Substitutions in an antibody Fv modelled against a death-on-curing family toxin

The target is a type II toxin-antitoxin system death-on-curing family toxin, with the sequence: MSEPHWIARNVADAIHQDQLKRHGGRAGVRDENAIESALARPRNKFSYSMRAKVWELAAAYGYGLARNHGYTDGNKRVAFAVMYTFLGLNGWHLRVSEPEVVVVVTDLAAGEITEPALAKWLKAHGVPEKG

The starting antibody Fv, numbered sequentially along each chain, is: VH: DVQLQESGPSLVKPSQTLSLTCSVTGDSISRSIWSWIRKFPGNRLEYMGYVTYKGSAYYNPSLKSRISITRDTSKNQYYLDLNSVTTEDTATYYCANSSGGYWGQGTLVTVSA VL: DIVLTQSPATLSVTPGNSVSLSCRASQSFFASYHWYQQKSHESPRLLIKYADELHSGIPSRFRGRGRGTRFRLSINSVETEDFGMYFCQQSSFDTSTFGGGTKLEIK

Computed backbone of the complex, before any changes:
């Protein structure tokens, strides 16, 4: 695939602040390097394989953000929101209900779903944007 | 073929707990996500909450202090408990699967003294 | 919370004519949008899921469209069985909410 549109750090932070505003939780960053590592994960994956699919790159964002726990609160919600935003920037959206999202991101944070399994889940619920 | 049926009292006094049961046939409740929705007089629908196939429940924030959704997989049933009801909780209560493809028939619950 | 505004509140139509019902969301972050019909003394019936996907068993005269914050349900050549209430629903990471409904009635 061609190089996708990436999620910048300031975009991830804006999503984080918006999720705290909607759902509560403490503001702030627990670990700067954890956030930067999570945001670099999909770019690194793409640099090693130009065949990486959009849902595999989205899963890399979600896995890194949920597992690295770089924000004080809201890491699960940020992980999903970043995956959703990345897919949208690159011509995809998800057909999935909120309860299904809650289950998958809870499993992700608990280490009960792998990054490849998350990519498969995103593929199963993703559709291309219509014109 | 999935079918849902609500059961419970039709009349509850203010300050008491409203308790409803949803009986599910044609699927195991342990494989899906199940919701409670209510319809007020005047045709306003309110999503109340859901229970996942892992047994965790999630609630509408407006109800969070008063609501409990639980399940019993051995009976293939899930439940709504709404505490401290007032006359404003008078509504038709529905159980449904999370996709909205299957709904129970609904049960009218009136809250009055 | 996402607020869904449905318009019009009531829509009068002669059978055979076509109509379009509107649902507007207050925000456009992640959300899935669905349409339901509810006739008197019946449970809600899912018509359209994910803005534009016709639910199994629903007649093709029903069509959903929209993106962002603006969604429409079209009914081509309204039949007498179509009269009743129509609700839009959003499902997002935050919560699930319904619109206030549009009553479709015979003119």
């Amino acid at each position: 695939m061609s190089e996708p549109h990436w999620i910048a750090r300031n975009v991830a932070d804006a999503i984080h602040q918006d999720q705290l505003k909607r759902h509560g939780g403490r503001a702030g960053v627990r670990d700067e390097n954890a956030i930067e590592s999570a945001l670099a994960r999909p770019r690194n994956k793409f640099s090693y394989s130009m065949r990486a699919k959009v849902w595999e790159l989205a899963a890399a964002y979600g896995y890194g953000l949920a597992r690295n726990h770089g924000y004080t609160d809201g890491n699960k919600r940020v992980a999903f929101a970043v995956m959703y935003t990345f897919l949208g920037l690159n011509g995809w959206h998800l057909r999935v209900s909120e309860p299904e999202v809650v289950v998958v991101v809870t499993d992700l944070a608990a280490g009960e779903i792998t990054e490849p399994a998350l990519a498969k889940w995103l593929k199963a619920h993703g559709v291309p944007e219509k014109g | 073929d999935v079918q849902l049926q609500e059961s419970g009292p039709s009349l509850v006094k203010p300050s008491q707990t409203l308790s409803l049961t949803c009986s599910v046939t044609g699927d195991s409740i342990s494989r899906s996500i199940w919701s409670w929705i209510r319809k007020f007089p005047g045709n306003r629908l309110e999503y109340m909450g859901y229970v996942t196939y892992k047994g965790s429940a999630y609630y509408n924030p407006s109800l969070k202090s008063r609501i409990s959704i639980t399940r019993d997989t051995s009976k293939n049933q899930y439940y709504l408990d709404l505490n401290s009801v007032t006359t404003e909780d008078t509504a038709t209560y529905y159980c449904a699967n999370s996709s909205g493809g299957y709904w129970g028939q609904g049960t009218l619950v009136t809250v009055s003294a | 919370d996402i607020v869904l505004t449905q318009s019009p509140a009531t829509l009068s139509v002669t059978p055979g004519n076509s109509v379009s019902l509107s649902c507007r969301a207050s925000q456009s972050f992640f959300a899935s949008y669905h349409w339901y019909q509810q006739k008197s003394h019946e449970s809600p019936r899912l018509l359209i899921k994910y803005a534009d996907e016709l639910h199994s068993g629903i007649p093709s005269r029903f069509r959903g469209r929209g993106r962002g914050t603006r969604f429409r349900l079209s009914i081509n050549s309204v039949e007498t069985e179509d009269f009743g209430m129509y609700f839009c629903q959003q499902s997002s990471f935050d919560t699930s909410t319904f619109g206030g409904g549009t009553k479709l009635e015979i003119k």

All structures and outcomes described here are computational predictions of the binding interface, not measurements.

The first step makes light-chain F30->Y, at a CDR-L1 phenylalanine that rests against target F80 and Y84. The variant ranks worse than the starting design, and the model no longer places the antibody reliably. Only a hydroxyl has been added, which suggests that this hydrophobic site has little room for a polar tip.

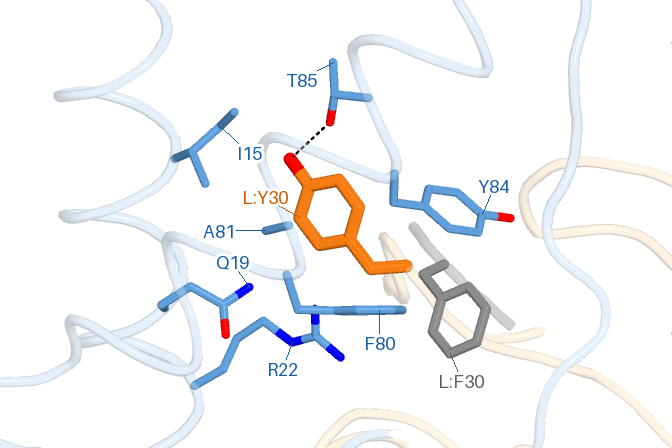
Light-chain F30->Y near target F80, A81 and Y84, with the old side chain gray, the new one orange and target residues blue. Each close-up shows one of several predicted models, with close polar atoms joined by dashes; the text follows the consensus of the predictions, so the two can differ.

Next comes light-chain Y50->P in CDR-L2, where the tyrosine lies along target R95 and V96. This design comes out far behind in the prediction, with no dependable binding geometry. Proline removes both the aromatic surface and the backbone NH, and it may also distort the loop.

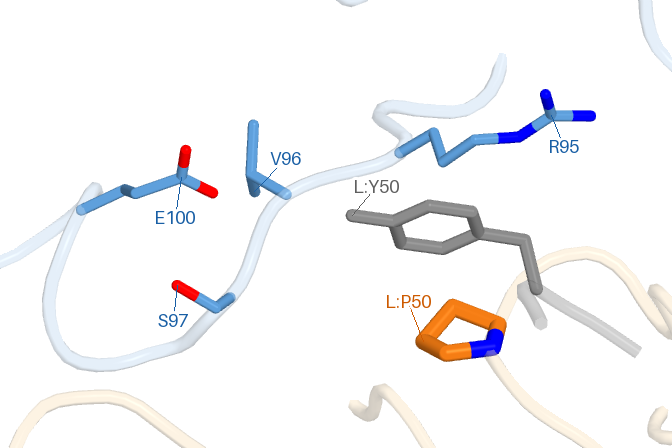
Light-chain Y50->P beside target R95, V96 and S97.

The third step pairs light-chain S91->G and S96->Y in CDR-L3. S91 hydrogen-bonds to the backbone of target E98, while S96 only grazes that residue. The pair ranks about level with the starting design and is not kept. Light-chain Y96 covers target E98 and P99, but CDR-L1 contacts with target F80 and A81 are lost, so gains and losses may cancel.

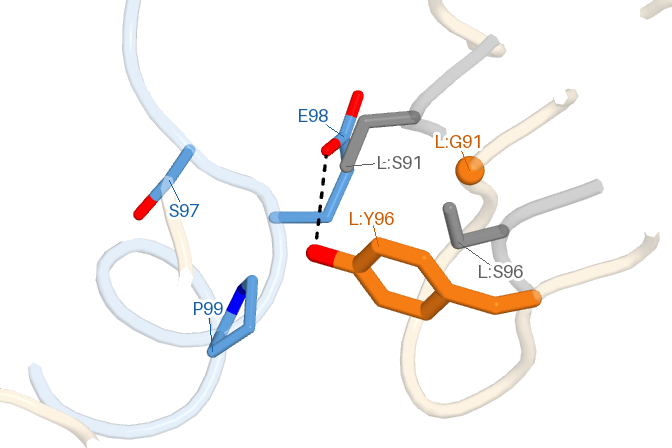
Light-chain S91->G and S96->Y near target S97, E98 and P99.

Light-chain S91->G is then made alone, again replacing the serine bonded to the target E98 backbone. It ranks better and becomes the running best. The contacts do not explain this, since the glycine hardly reaches target E98 and light-chain S32 loses its hydrogen bond to target V96. Extra room or flexibility may help CDR-L3 settle. By comparison, the tyrosine of the previous step appears to have offset this benefit.

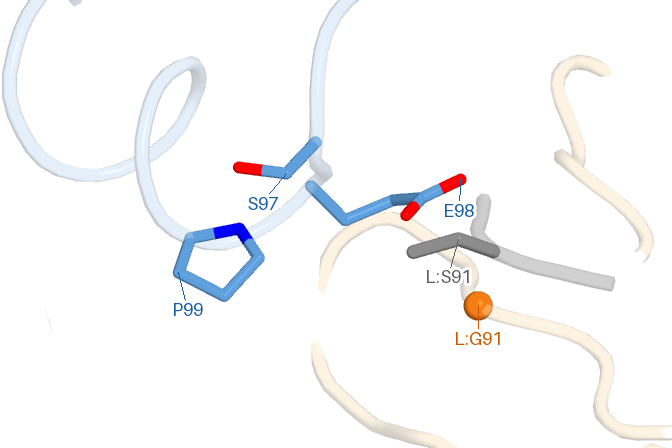
Light-chain S91->G near target S97, E98 and P99.

The fifth step combines heavy-chain Y58->V with light-chain Y33->F, A51->G and G91->S. Heavy-chain Y58 leans on target V102, light-chain G91 skims target E98, and the other two make no consistent contact. The combination is computed to be strongly unfavorable, and the complex becomes uncertain. Restoring the serine reverses the previous gain, and valine may be too short to cover target V102, but the blame cannot be apportioned.

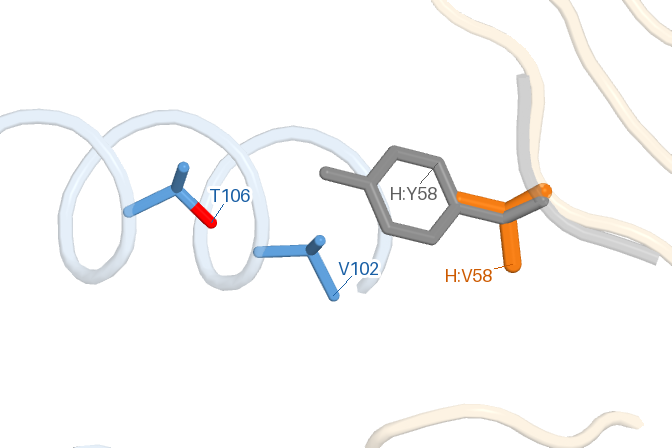
Heavy-chain Y58->V near target V102 and T106.

Heavy-chain Y53->R and S99->E follow, together with light-chain S92->D. Heavy-chain Y53 sits against target V103, heavy-chain S99 has no regular partner, and light-chain S92 brushes target E98. The design comes out ahead, and all three substitutions are carried forward. Heavy-chain R53 forms a salt bridge with target E100, a plausible source of the gain, though it is not tested alone. Heavy-chain E99 brings a like charge near that same glutamate, and light-chain D92 only lightly contacts target H23 and E98.

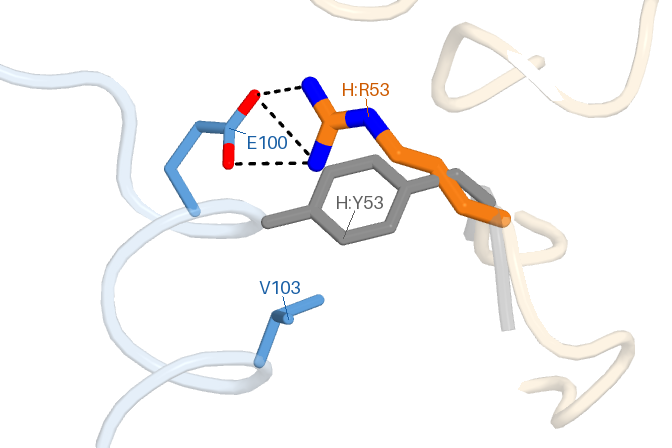
Heavy-chain Y53->R near target E100 and V103.

The seventh step makes light-chain A31->N and S96->I. The alanine just reaches target E98, and the serine now has no stable contact. This pair is computed to be favorable and joins the running best. Light-chain I96 nestles against target E98 and P99, and N31 makes a backbone hydrogen bond to target Y84. Nearby, light-chain D92 gains a salt bridge with target R22 and G91 a backbone hydrogen bond to target E98, although F93 and D94 give up some contacts. Isoleucine may fill the space more comfortably than tyrosine did, but either substitution could be responsible.

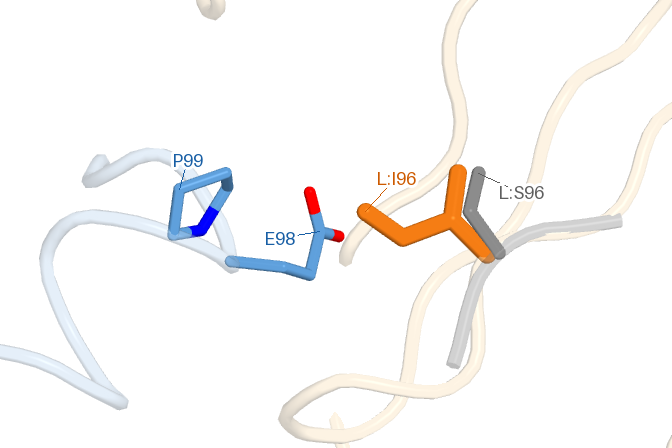
Light-chain S96->I beside target E98 and P99.

The next step introduces heavy-chain K54->R and E99->K with light-chain F30->L and D52->N. Heavy-chain K54 forms salt bridges with target D107 and E112, and heavy-chain E99 lies near target E100. Light-chain F30 contacts target F80, A81 and Y84, while light-chain D52 pairs with target R95. The result ranks worse than the running best. Heavy-chain R54 keeps the salt bridges and K99 removes the like-charge pairing. However, light-chain L30 no longer reaches target A81, N52 offers target R95 only a hydrogen bond, and N31 loses its bond to target Y84. These light-chain losses probably outweigh any electrostatic relief.

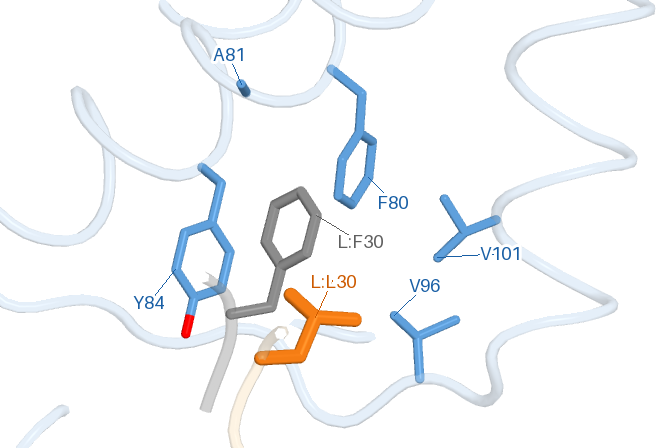
Light-chain F30->L near target F80, A81 and Y84.

Heavy-chain I33->A shortens a CDR-H1 side chain that lies against target P99 and E100. The prediction is essentially unchanged, and isoleucine stays. Alanine still touches target P99, while heavy-chain R53 and K54 make added contact with target E100 and V103, perhaps compensating for the lost bulk.

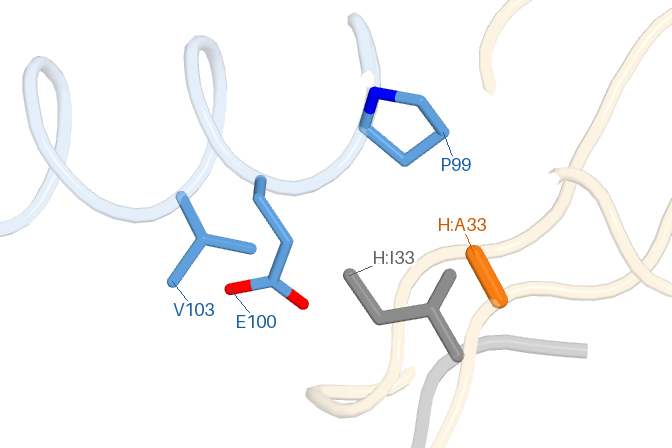
Heavy-chain I33->A near target P99, E100 and V103.

The tenth step joins heavy-chain S30->T, at a position without a lasting contact, to light-chain S32->N, whose serine hydrogen-bonds to target E98. The variant is neither ahead nor behind and is set aside. Heavy-chain T30 still has no partner, and light-chain N32 keeps the bond while adding some packing. Either small polar donor seems adequate for this glutamate.

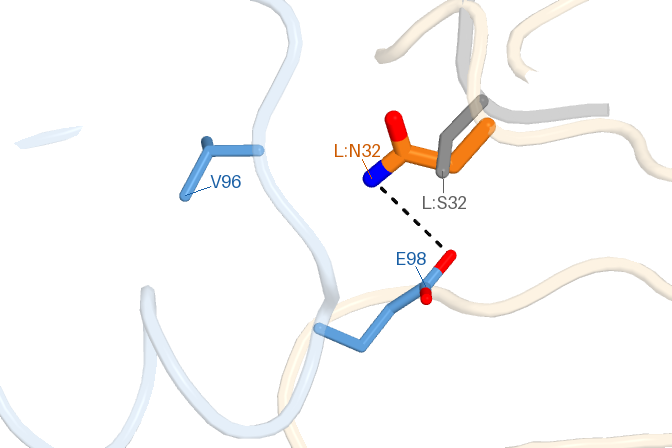
Light-chain S32->N near target V96 and E98.

Heavy-chain Y50->G is next combined with light-chain D92->W and F93->T. Heavy-chain Y50 rests on target P99, and light-chain D92 engages target R22 and H23. Light-chain F93 sits among target H23, R77, F80 and V101. This design ranks far worse, and its placement on the toxin is unreliable. Removing two contacting rings while exchanging a salt-bridging carboxylate for a bulky indole probably strips away too much complementarity, though the separate costs are unknown.

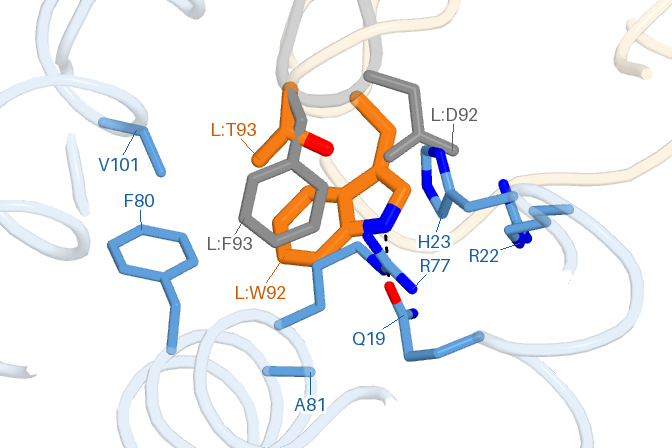
Light-chain D92->W and F93->T near target R22, H23, R77, F80 and V101.

The twelfth step makes heavy-chain S32->R and light-chain Y33->L, neither at a residue that consistently touches the toxin. The ranking holds about steady, and neither is adopted. The new side chains also lack target partners. Some neighboring light-chain contacts with target Y84, A81 and H23 rearrange, apparently to no net effect.

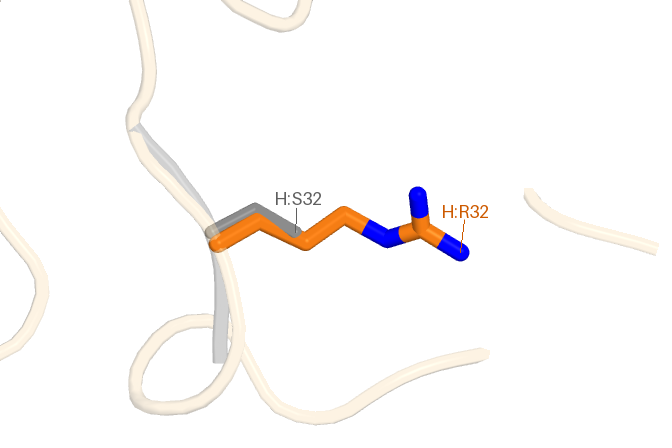
Heavy-chain S32->R, with no target residue close enough to be drawn.

Heavy-chain Y50->Q is then tried with light-chain Y50->H and T95->L. The heavy-chain tyrosine covers target P99. The light-chain tyrosine lies along target R95 and V96 and hydrogen-bonds to the backbone of target V96 and S97, while light-chain T95 grazes target H23. The set is computed to be unfavorable. Heavy-chain Q50 retains contact with target P99 and bonds to its backbone, and light-chain L95 meets target H23. Light-chain H50 keeps its packing but loses the bonds to target V96 and S97. Its shorter reach is a possible cause, as is the loss of the heavy-chain ring.

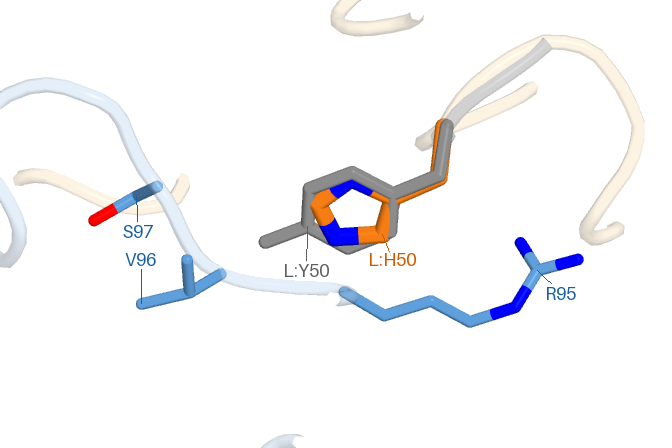
Light-chain Y50->H beside target R95, V96 and S97.

The fourteenth step makes heavy-chain I29->V, Y50->F, S98->A and G101->E. Of these heavy-chain residues, Y50 and S98 both touch target P99, and the others have no regular contact. The design comes out ahead and becomes the running best. Heavy-chain F50 now contacts target V102 as well as P99, A98 stays against target P99, and V29 and E101 remain without partners. Heavy-chain Y58 also gains a hydrogen bond to target T106. Shedding two hydroxyls plausibly suits this nonpolar patch, although no substitution is isolated.

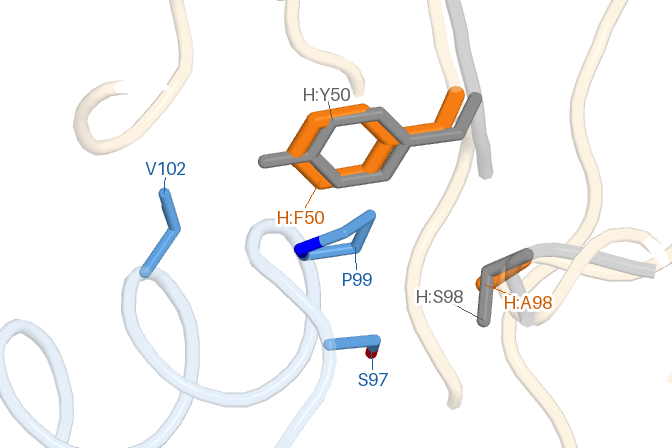
Heavy-chain Y50->F and S98->A near target S97, P99 and V102.

Light-chain Y50->R replaces the tyrosine that lies along target R95 and V96 and hydrogen-bonds to target R95 and the S97 backbone. It ranks worse and is dropped. Arginine keeps only the packing against target R95, and it places a positive charge beside another. Together with the proline and histidine variants, this suggests that the site favors the ring and hydroxyl of tyrosine.

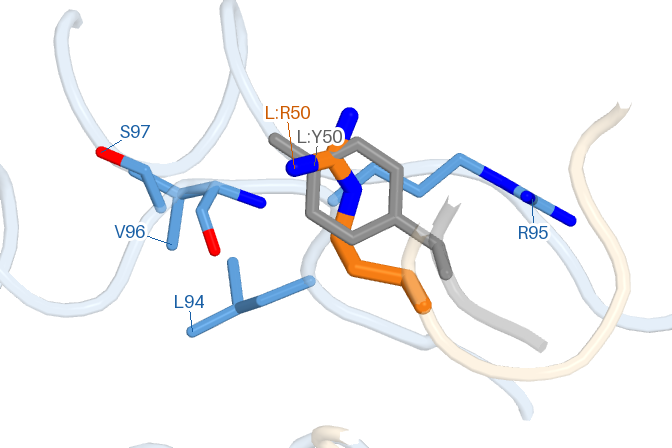
Light-chain Y50->R beside target R95, V96 and S97.

The best design overall is that of the fourteenth step, which ranks far better than the start and has a confidently predicted interface. It carries heavy-chain I29->V, Y50->F, Y53->R, S98->A, S99->E and G101->E, and light-chain A31->N, S91->G, S92->D and S96->I. Its sequence is: VH: DVQLQESGPSLVKPSQTLSLTCSVTGDSVSRSIWSWIRKFPGNRLEYMGFVTRKGSAYYNPSLKSRISITRDTSKNQYYLDLNSVTTEDTATYYCANAEGEYWGQGTLVTVSA VL: DIVLTQSPATLSVTPGNSVSLSCRASQSFFNSYHWYQQKSHESPRLLIKYADELHSGIPSRFRGRGRGTRFRLSINSVETEDFGMYFCQQGDFDTITFGGGTKLEIK

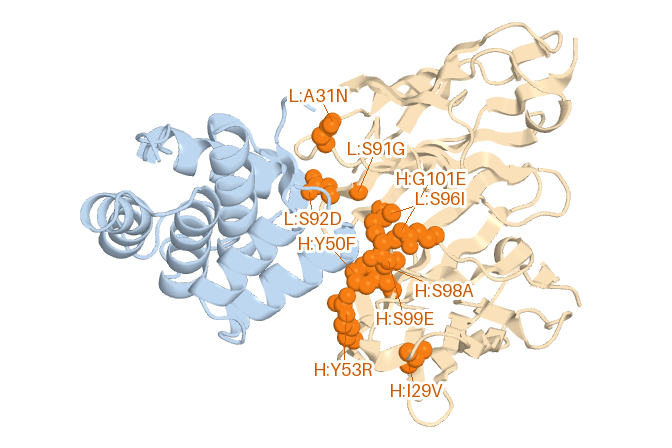
The final complex, with the target pale blue, the antibody pale orange and side chains that differ from the start shown as orange spheres.

For this toxin, the predictions favor aromatic contacts supported by complementary charges. The clearest preferences are phenylalanine at light-chain 30, against target F80, A81 and Y84, and tyrosine at light-chain 50, along target R95 to S97. Glycine is preferred to serine at light-chain 91, beside target E98. Evidence from combined substitutions also supports rings at light-chain 93 and heavy-chain 58, and nonpolar residues around target P99, namely heavy-chain F50 and A98 and light-chain I96. Heavy-chain 33 tolerates a smaller side chain, and light-chain 32 accepts serine or asparagine.

In the favored model, basic heavy-chain residues 53 and 54 meet target E100, D107 and E112, while acidic light-chain residues 52 and 53 meet target R95 and light-chain 92 meets target R22. The predictions argue against a hydroxyl on the light-chain 30 ring, proline or arginine at light-chain 50, and combinations that remove contacting rings or salt bridges.